The target was a bacterial MarR family transcriptional regulator.

Target sequence: MDKPPTSAPSAVPRPGEGKRGTEGYIAYLLRQAAAAARLATERALADLGATPPQFMVLTMLEAYPGASGAEVARLAQLTPQTVNLIIRNLERAGAVAKTAHPGHGRVLQLRVTESGRALLAACKERAGSVNQRLSAGLSPAEEAMVRAWLVRVAVELQ

Starting minibinder sequence: MSRKEIERILEDLMIDIHFELTEENPNKIFTEDELREILYKEVKEYFKDYLKEKGYSDEEAEELFEELFDKLFDKNLGMFKEAQKQQ

Here is the predicted structure of the unmutated complex.
């Protein structure tokens, strides 16, 4: 017989307590961990004037030069609307450039400029410390298991 | 290509072409009917060219477009309307 989680009537449990701990649904735990990682990344990027979505868009364009806005949205797991606003802002900042597709002129190819590569490099250094904190305390085998599980879930639930 | 991949291609073209349409017309609010008509014409041309490069016949590409366009347009209509408000 399952015992319900207990929390104080006037207080929301802290992360790791009650239904916010290992007794909670995996989907809830994933949402909680993702929010914590996002906040840590936001703080790490703050003095660069950059946001985590901007960092992700630049990362994807470096890896896949020539991608369209819709393709970047799939790669970054952001809405097309969000990506379009980010691209507009990055282009105004000189970090991203658009070129016409050779066979389909209205579909624009996106690339990172030299200025954008400098911004991306700075973002990578700041985000690297957050990534180290996420894996802290895991053995190499445990880290490999977590990475494989996260990828499998992302692929299988599509 | 799988059906899912074909749907993704059509949807991506629709989104990209709509984005450029709003960039070219920053102060215009298109009605749903105007958007459907414009995107139908423009997306169809690019979609068929893309599929023909992948080995589909013109007839196959036409049939897939006609089967899928309205469904994918309706799916994205809310996003299209919101994008116009942000101009």
């Amino acid at each position: 017989m399952d015992k319900p989680p207990t929390s104080a009537p006037s207080a929301v449990p802290r992360p790791g307590e009650g239904k916010r701990g290992t007794e909670g649904y995996i989907a809830y735990l994933l949402r909680q961990a993702a929010a914590a990682a996002r906040l840590a990344t936001e703080r790490a990027l703050a003095d660069l004037g950059a946001t985590p979505p901007q960092f992700m868009v630049l990362t994807m364009l470096e890896a896949y030069p020539g991608a369209s806005g819709a393709e970047v949205a799939r790669l970054a797991q952001l809405t097309p609307q969000t990506v379009n606003l980010i691209i507009r802002n990055l282009e105004r900042a000189g970090a991203v450039a658009k070129t016409a597709h050779p066979g389909h002129g209205r579909v624009l190819q996106l690339r990172v400029t030299e200025s954008g590569r400098a911004l991306l490099a700075a973002c990578k250094e700041r985000a690297g410390s957050v990534n180290q904190r996420l894996s802290a305390g895991l053995s190499p085998a445990e880290e490999a298991m977590v990475r494989a599980w996260l990828v499998r879930v992302a692929v299988e639930l599509q | 290509m799988s059906r899912k991949e074909i749907e993704r291609i059509l949807e991506d073209l629709m989104i990209d072409i709509h984005f450029e349409l709003t960039e070219e017309n920053p102060n215009k609010i298109f009605t749903e009917d105007e958007l459907r008509e414009i995107l139908y014409k423009e997306v169809k041309e690019y979609f068929k060219d893309y599929l023909k490069e992948k080995g589909y016949s013109d007839e196959e590409a036409e049939e897939l477009f006609e089967e899928l366009f309205d469904k994918l347009f309706d799916k994205n209509l809310g996003m299209f309307k919101e994008a116009q408000k942000q101009q």

Nothing here was measured: the structures were computed, and every verdict on binding came from a prediction of interface quality.

The first trial, E23D, scored about level with the starting design. Glu23, on the binder's first helix, had formed a salt bridge with the target's Arg88, and the shorter aspartate paired with the target's Lys98 instead. One positive partner apparently served as well as the other, and the starting design remained the baseline.

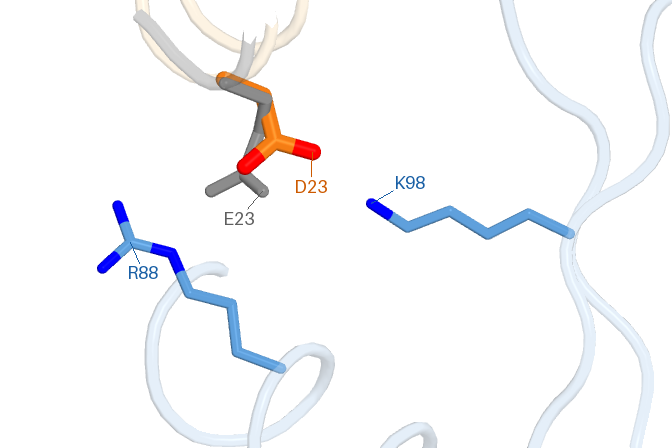
E23D beside the target's Arg88 and Lys98, with the old side chain in gray, the new one in orange and target residues in blue. The close-ups each come from a single predicted structure, whose polar contacts are dashed; some don't hold up in repeat predictions, and the text doesn't count them.

Next came D12E/K52E, which was predicted to bind better. On the first helix, Glu12 kept the aspartate's contact with the target's Ala70 and its salt bridge to Arg74, still near the like-charged Glu71, but now also lay against Arg74. Position 52, on the second helix, had no lasting target contact either way. Elsewhere, the binder's Phe19 gained the target's Pro80 and Gln81, and its Glu23 reached Lys98. Glutamate's extra length may have helped, though neither swap was tested alone. Both entered the baseline.

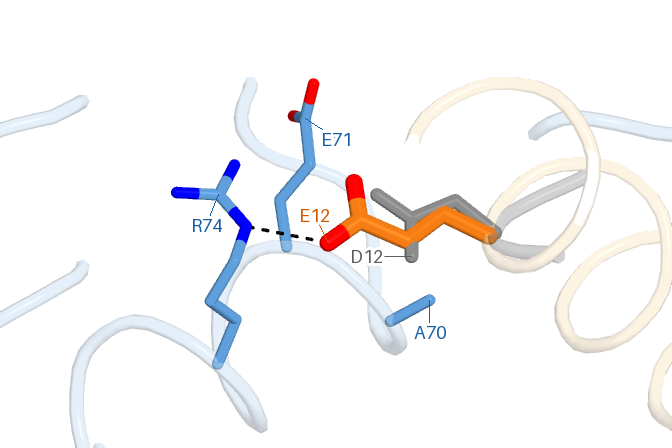
D12E with the target's Ala70, Glu71 and Arg74.

Q87N made little difference to predicted binding. The binder's last residue went from no steady contact to grazing the target's Arg88, while the binder's Glu23 lost its bridge to that arginine and its Tyr46 stopped resting against Arg106. We left the swap behind.

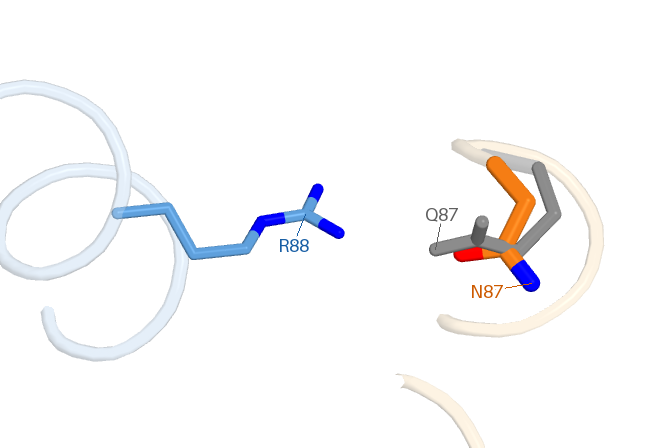
Q87N near the target's Arg88.

With E20Y, the design outperformed the baseline in silico. Tyr20, on the first helix, gave up the glutamate's salt bridge to the target's Lys98 but stayed against Arg106 and Leu108. Around it, the binder's Asp16 gained contact with Val107 and its Glu42 with Arg106, while its Ile17 and Glu24 let go of Arg106. A broad ring plausibly covered the leucine and the arginine's hydrocarbon stem better than an acid could. Tyr20 was carried forward.

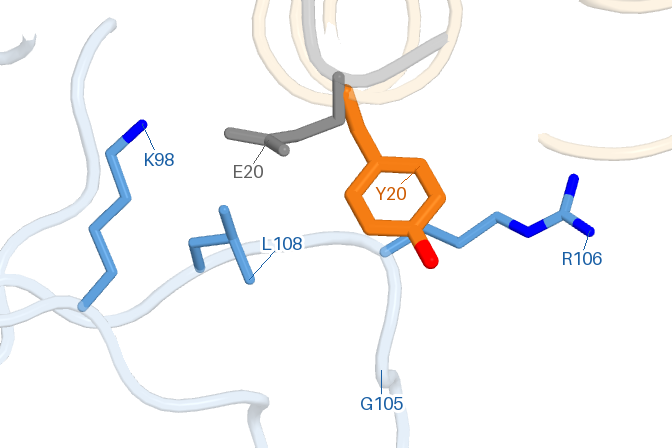
E20Y among the target's Lys98, Gly105, Arg106 and Leu108.

Q86F was predicted to weaken binding. Gln86, on the third helix, had hydrogen-bonded to the target's Gln81, something a phenylalanine side chain cannot do. Phe86 made a backbone hydrogen bond to Arg88 instead, and the binder's Phe19 traded Pro80 and Gln81 for Lys98. Loosening the hold around Gln81 was the likely cost, so Gln86 stayed.

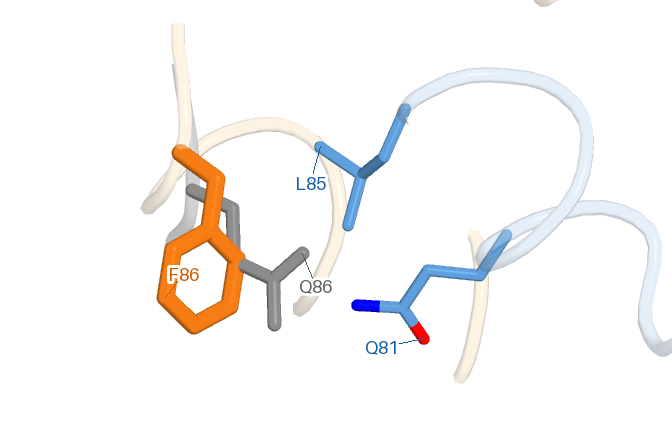
Q86F with the target's Gln81 and Leu85.

I15R scored far below the baseline and was dropped. Ile15, on the first helix, had nestled against the target's Ala70 and Pro80, and with arginine there the binder could not be placed reliably. Presumably a long, charged side chain was a poor fit for that small nonpolar patch.

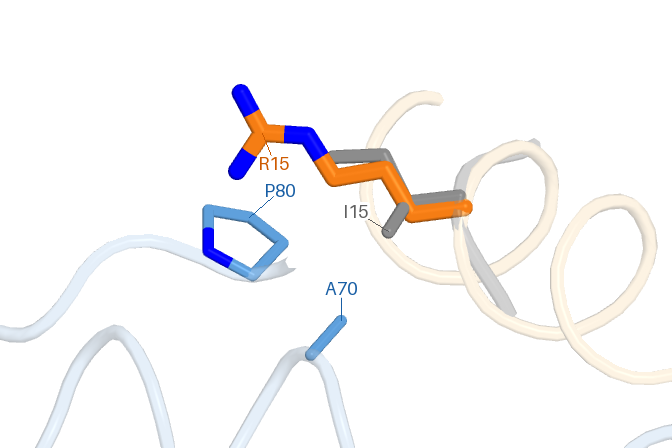
I15R laid onto the earlier design's pose, with the target's Ala70 and Pro80.

The pair Y46W/E82Q underperformed in silico. Tyr46, on the second helix, had touched the target's loop at His104, Arg106 and Val107 and hydrogen-bonded to the backbone of Gly105 and Arg106. Tryptophan kept His104 and Val107 and reached His101, but lost Arg106 and the hydrogen bonds. Position 82, on the third helix, only brushed the target's Gln81 before and after. That made the bulkier ring the likelier cause, although the trial could not separate the swaps. Neither was kept.

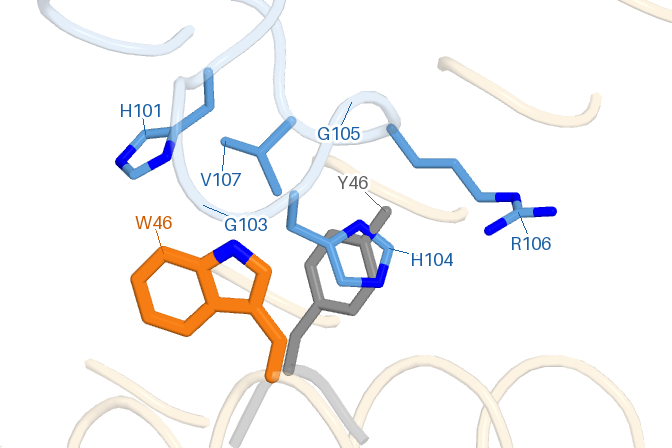
Y46W with the target's His101, Gly103, His104, Gly105, Arg106 and Val107.

I15V was predicted to bind worse than the baseline. Valine still met the target's Ala70 and Pro80, but the binder's Phe19 slipped off Pro80 and Gln81 and picked up Leu108, among other shifts. Being one carbon smaller, valine perhaps filled the patch less well and let the helix settle differently. We held on to Ile15.

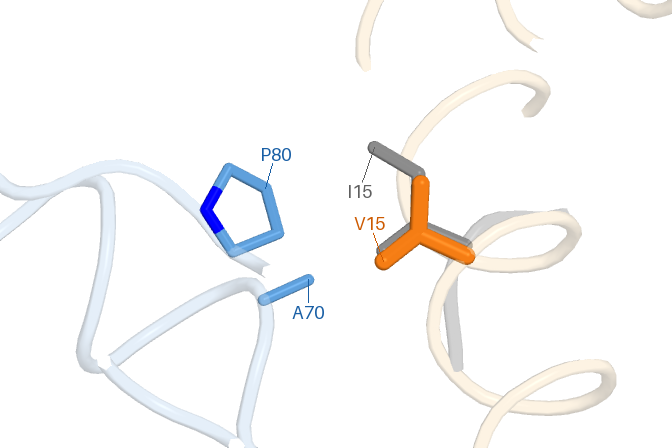
I15V against the target's Ala70 and Pro80.

Then E23D returned, and this time it scored above the baseline. Glu23 had been bridging to the target's Lys98, whereas Asp23 hydrogen-bonded to Asn84. The binder had acquired D12E/K52E and E20Y since the first trial, and those may have positioned the shorter acid for a different partner. So the value of a swap depended on its surroundings. Asp23 joined the baseline.

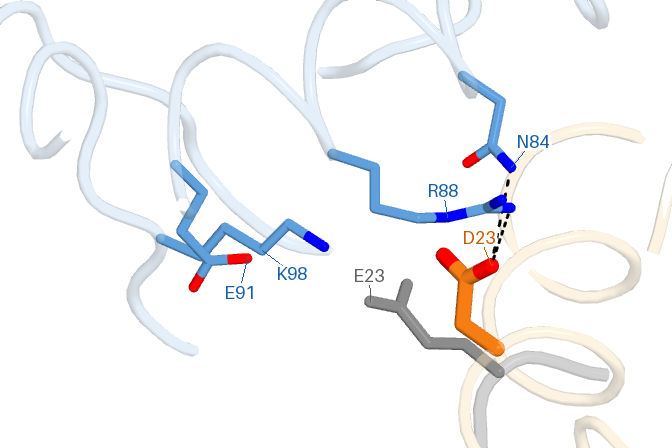
E23D with the target's Asn84, Arg88, Glu91 and Lys98.

F19H underperformed by a wide margin in silico. Phe19, on the first helix, had spread across the target's Pro80, Gln81 and Asn84, and the histidine variant had no dependable placement. A smaller, more polar ring probably could not supply the same nonpolar cover, and we retained phenylalanine.

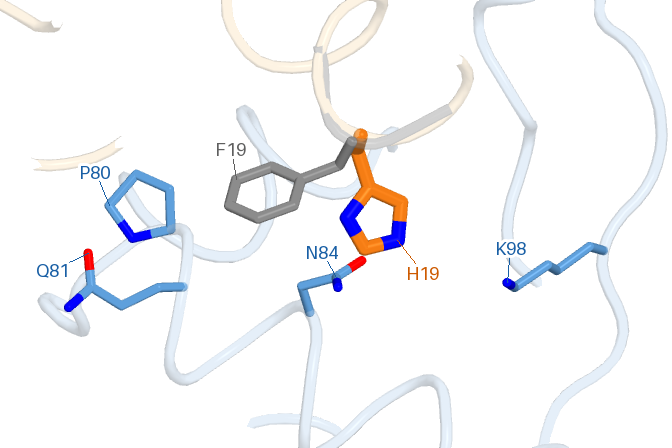
F19H laid onto the earlier design's pose, with the target's Pro80, Gln81, Asn84 and Lys98.

For E12K/L21I, both on the first helix, predicted binding was much worse, and we discarded the pair. Glu12 had touched the target's Ala70 and bridged to Arg74, while Leu21 had only skimmed Arg106. The variant's position on the target was uncertain. Lysine would turn attraction to Arg74 into repulsion, even with Glu71 nearby, but a contribution from Ile21 could not be excluded.

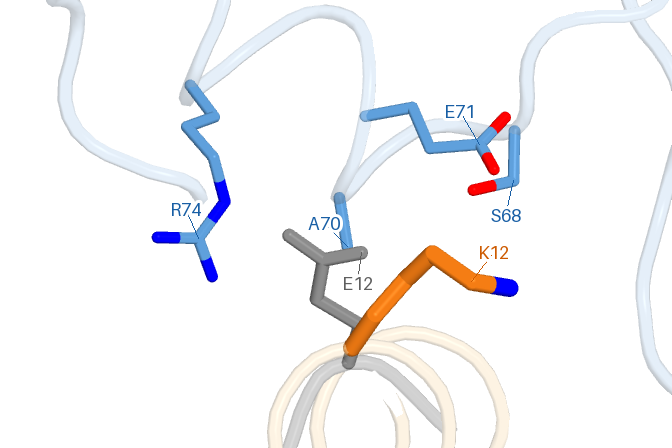
E12K with the target's Ser68, Ala70, Glu71 and Arg74.

The triple swap L13G/E42D/D49Y was predicted to strengthen binding. Position 13, on the first helix, remained in faint contact with the target's Val107. On the second helix, Asp42 preserved the salt bridge to Arg106 but rested against His104 rather than the arginine, and Tyr49 lay over Pro102 and Gly103, where the aspartate had touched His104. The binder's Ile17 gained Arg106 and Val107, while its Tyr46 lost Arg106 and the hydrogen bonds to the loop's backbone. Wider coverage of the loop may have outweighed those losses, though no single swap could claim the credit. All three went into the baseline.

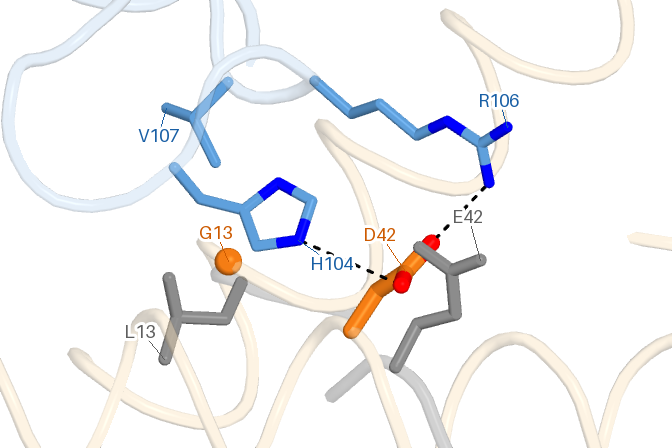
E42D and L13G with the target's His104, Arg106 and Val107.

L10A left the prediction essentially unchanged. Neither leucine nor alanine at this first-helix position had a persistent contact with the target, which probably explained the indifference. The baseline kept Leu10.

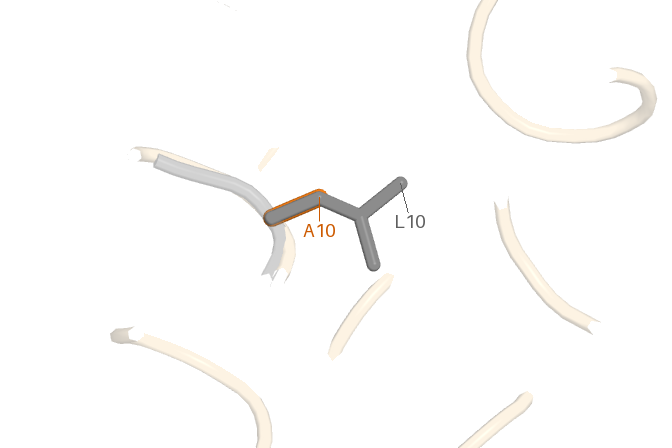
L10A, with no target residue close enough to be drawn.

R8M/D23L, again on the first helix, scored well below the baseline. Met8 stayed against the target's Arg74 and removed a pairing of like charges, which might have seemed helpful. Leu23 touched Arg88 and Lys98 but lost the aspartate's hydrogen bond to Asn84. Meanwhile the binder's Phe19 left Pro80 and Gln81 for Ile87 and Arg88, and its Thr22 hydrogen-bonded to Arg88. A nonpolar residue in that polar pocket may have displaced the helix, though Met8 could have shared the blame. Neither swap survived.

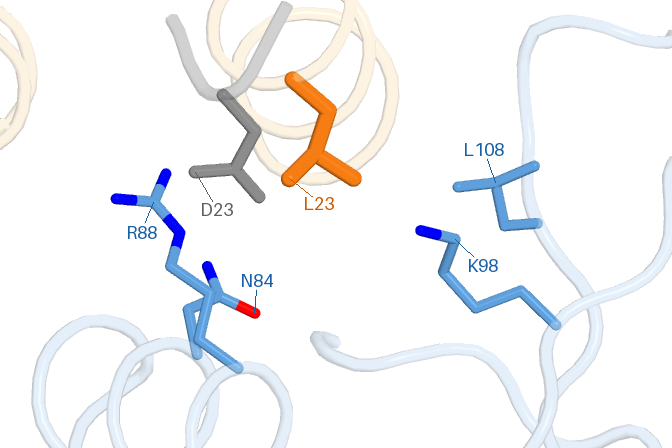
D23L with the target's Asn84, Arg88, Lys98 and Leu108.

Y20H/E45F/Q87Y was predicted to weaken binding sharply. His20 held the target's Arg106 but lost Leu108. On the second helix, Glu45 had leaned on His104, whereas Phe45 merely grazed Gly103. At the binder's end, Tyr87 added a backbone hydrogen bond to Arg88. The binder's Asp42 also shifted from His104 toward Arg106, while its Leu21 lost Arg106 and its Tyr46 lost His101. The grip on the loop and Leu108 seemed to have loosened, but we could not assign that to one swap. The baseline stood.

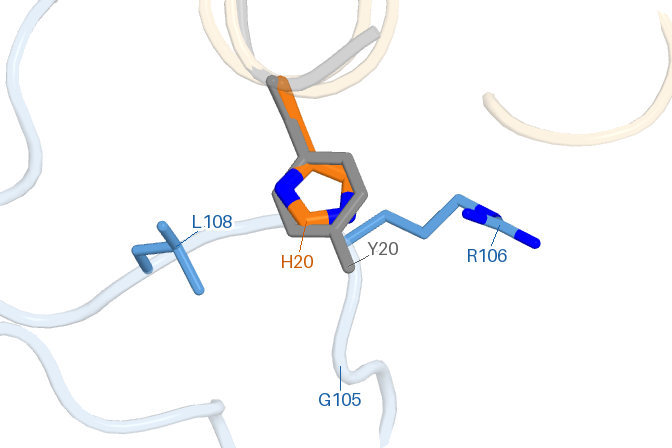
Y20H with the target's Gly105, Arg106 and Leu108.

Y46F scored on a par with the baseline and was not adopted. Phenylalanine met the target's His101, His104 and Val107 just as tyrosine had. Tyr46 had already lost its hydrogen bonds to the loop, so its hydroxyl presumably had little left to contribute.

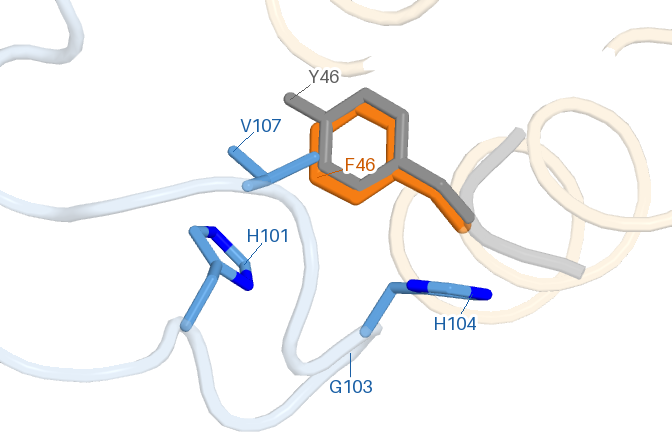
Y46F with the target's His101, Gly103, His104 and Val107.

T22V/Y46F was predicted to bind about as well as the baseline. Position 22, on the first helix, had no stable target contact as either residue. Phe46 kept the same partners and added the target's Gly103, with no evident benefit. We carried neither swap forward.

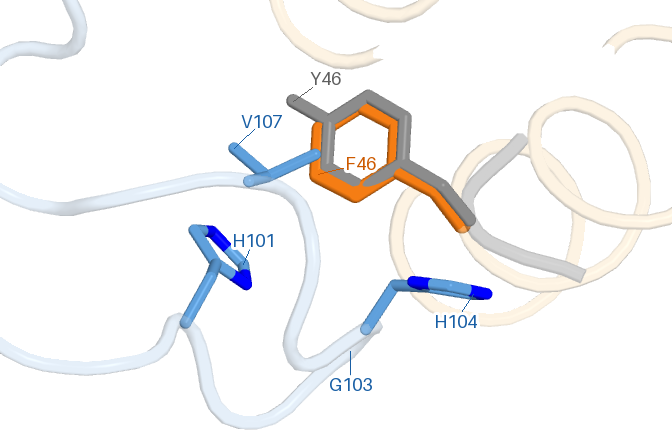
Y46F, from the T22V/Y46F variant, with the target's His101, Gly103, His104 and Val107.

The best design overall was therefore the one carrying D12E/L13G/E20Y/E23D/E42D/D49Y/K52E. It scored far above the starting design, and its interface was modelled with confidence.

Final sequence: MSRKEIERILEEGMIDIHFYLTDENPNKIFTEDELREILYKDVKEYFKYYLEEKGYSDEEAEELFEELFDKLFDKNLGMFKEAQKQQ

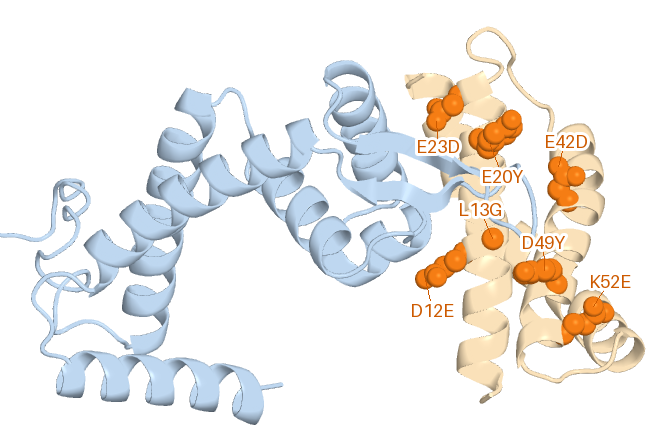
The whole final complex, with the target in pale blue, the binder in pale orange and side chains that differ from the start as orange spheres.

So what did this target want? Along the binder's first helix, the predictions favored a nonpolar center: Ile15 against the target's Ala70 and Pro80, Phe19 across Pro80, Gln81 and Asn84, and Tyr20 over Arg106 and Leu108. Acids accompanied it, with Glu12 bridging to the target's Arg74 and Asp23 bonding to Asn84. The binder's Asp16, never varied, hydrogen-bonded to Ser68 and the backbone of Gly69 and Ala70.

On the second helix, the favored design offered an acid at 42 for the target's Arg106 and rings at 46 and 49 for the loop, with tyrosine or phenylalanine serving equally at 46. On the third helix, the predictions preferred polar Gln86 facing the target's Gln81.

They argued against arginine or valine at binder position 15, histidine at 19 and phenylalanine at 86. Lysine at 12, histidine at 20, leucine at 23, phenylalanine at 45 and tryptophan at 46 were suspect too, though seen only alongside other swaps. Finally, several variants that pulled the binder's Phe19 off the target's Pro80 and Gln81 scored lower, so the predictions favored keeping that ring in place.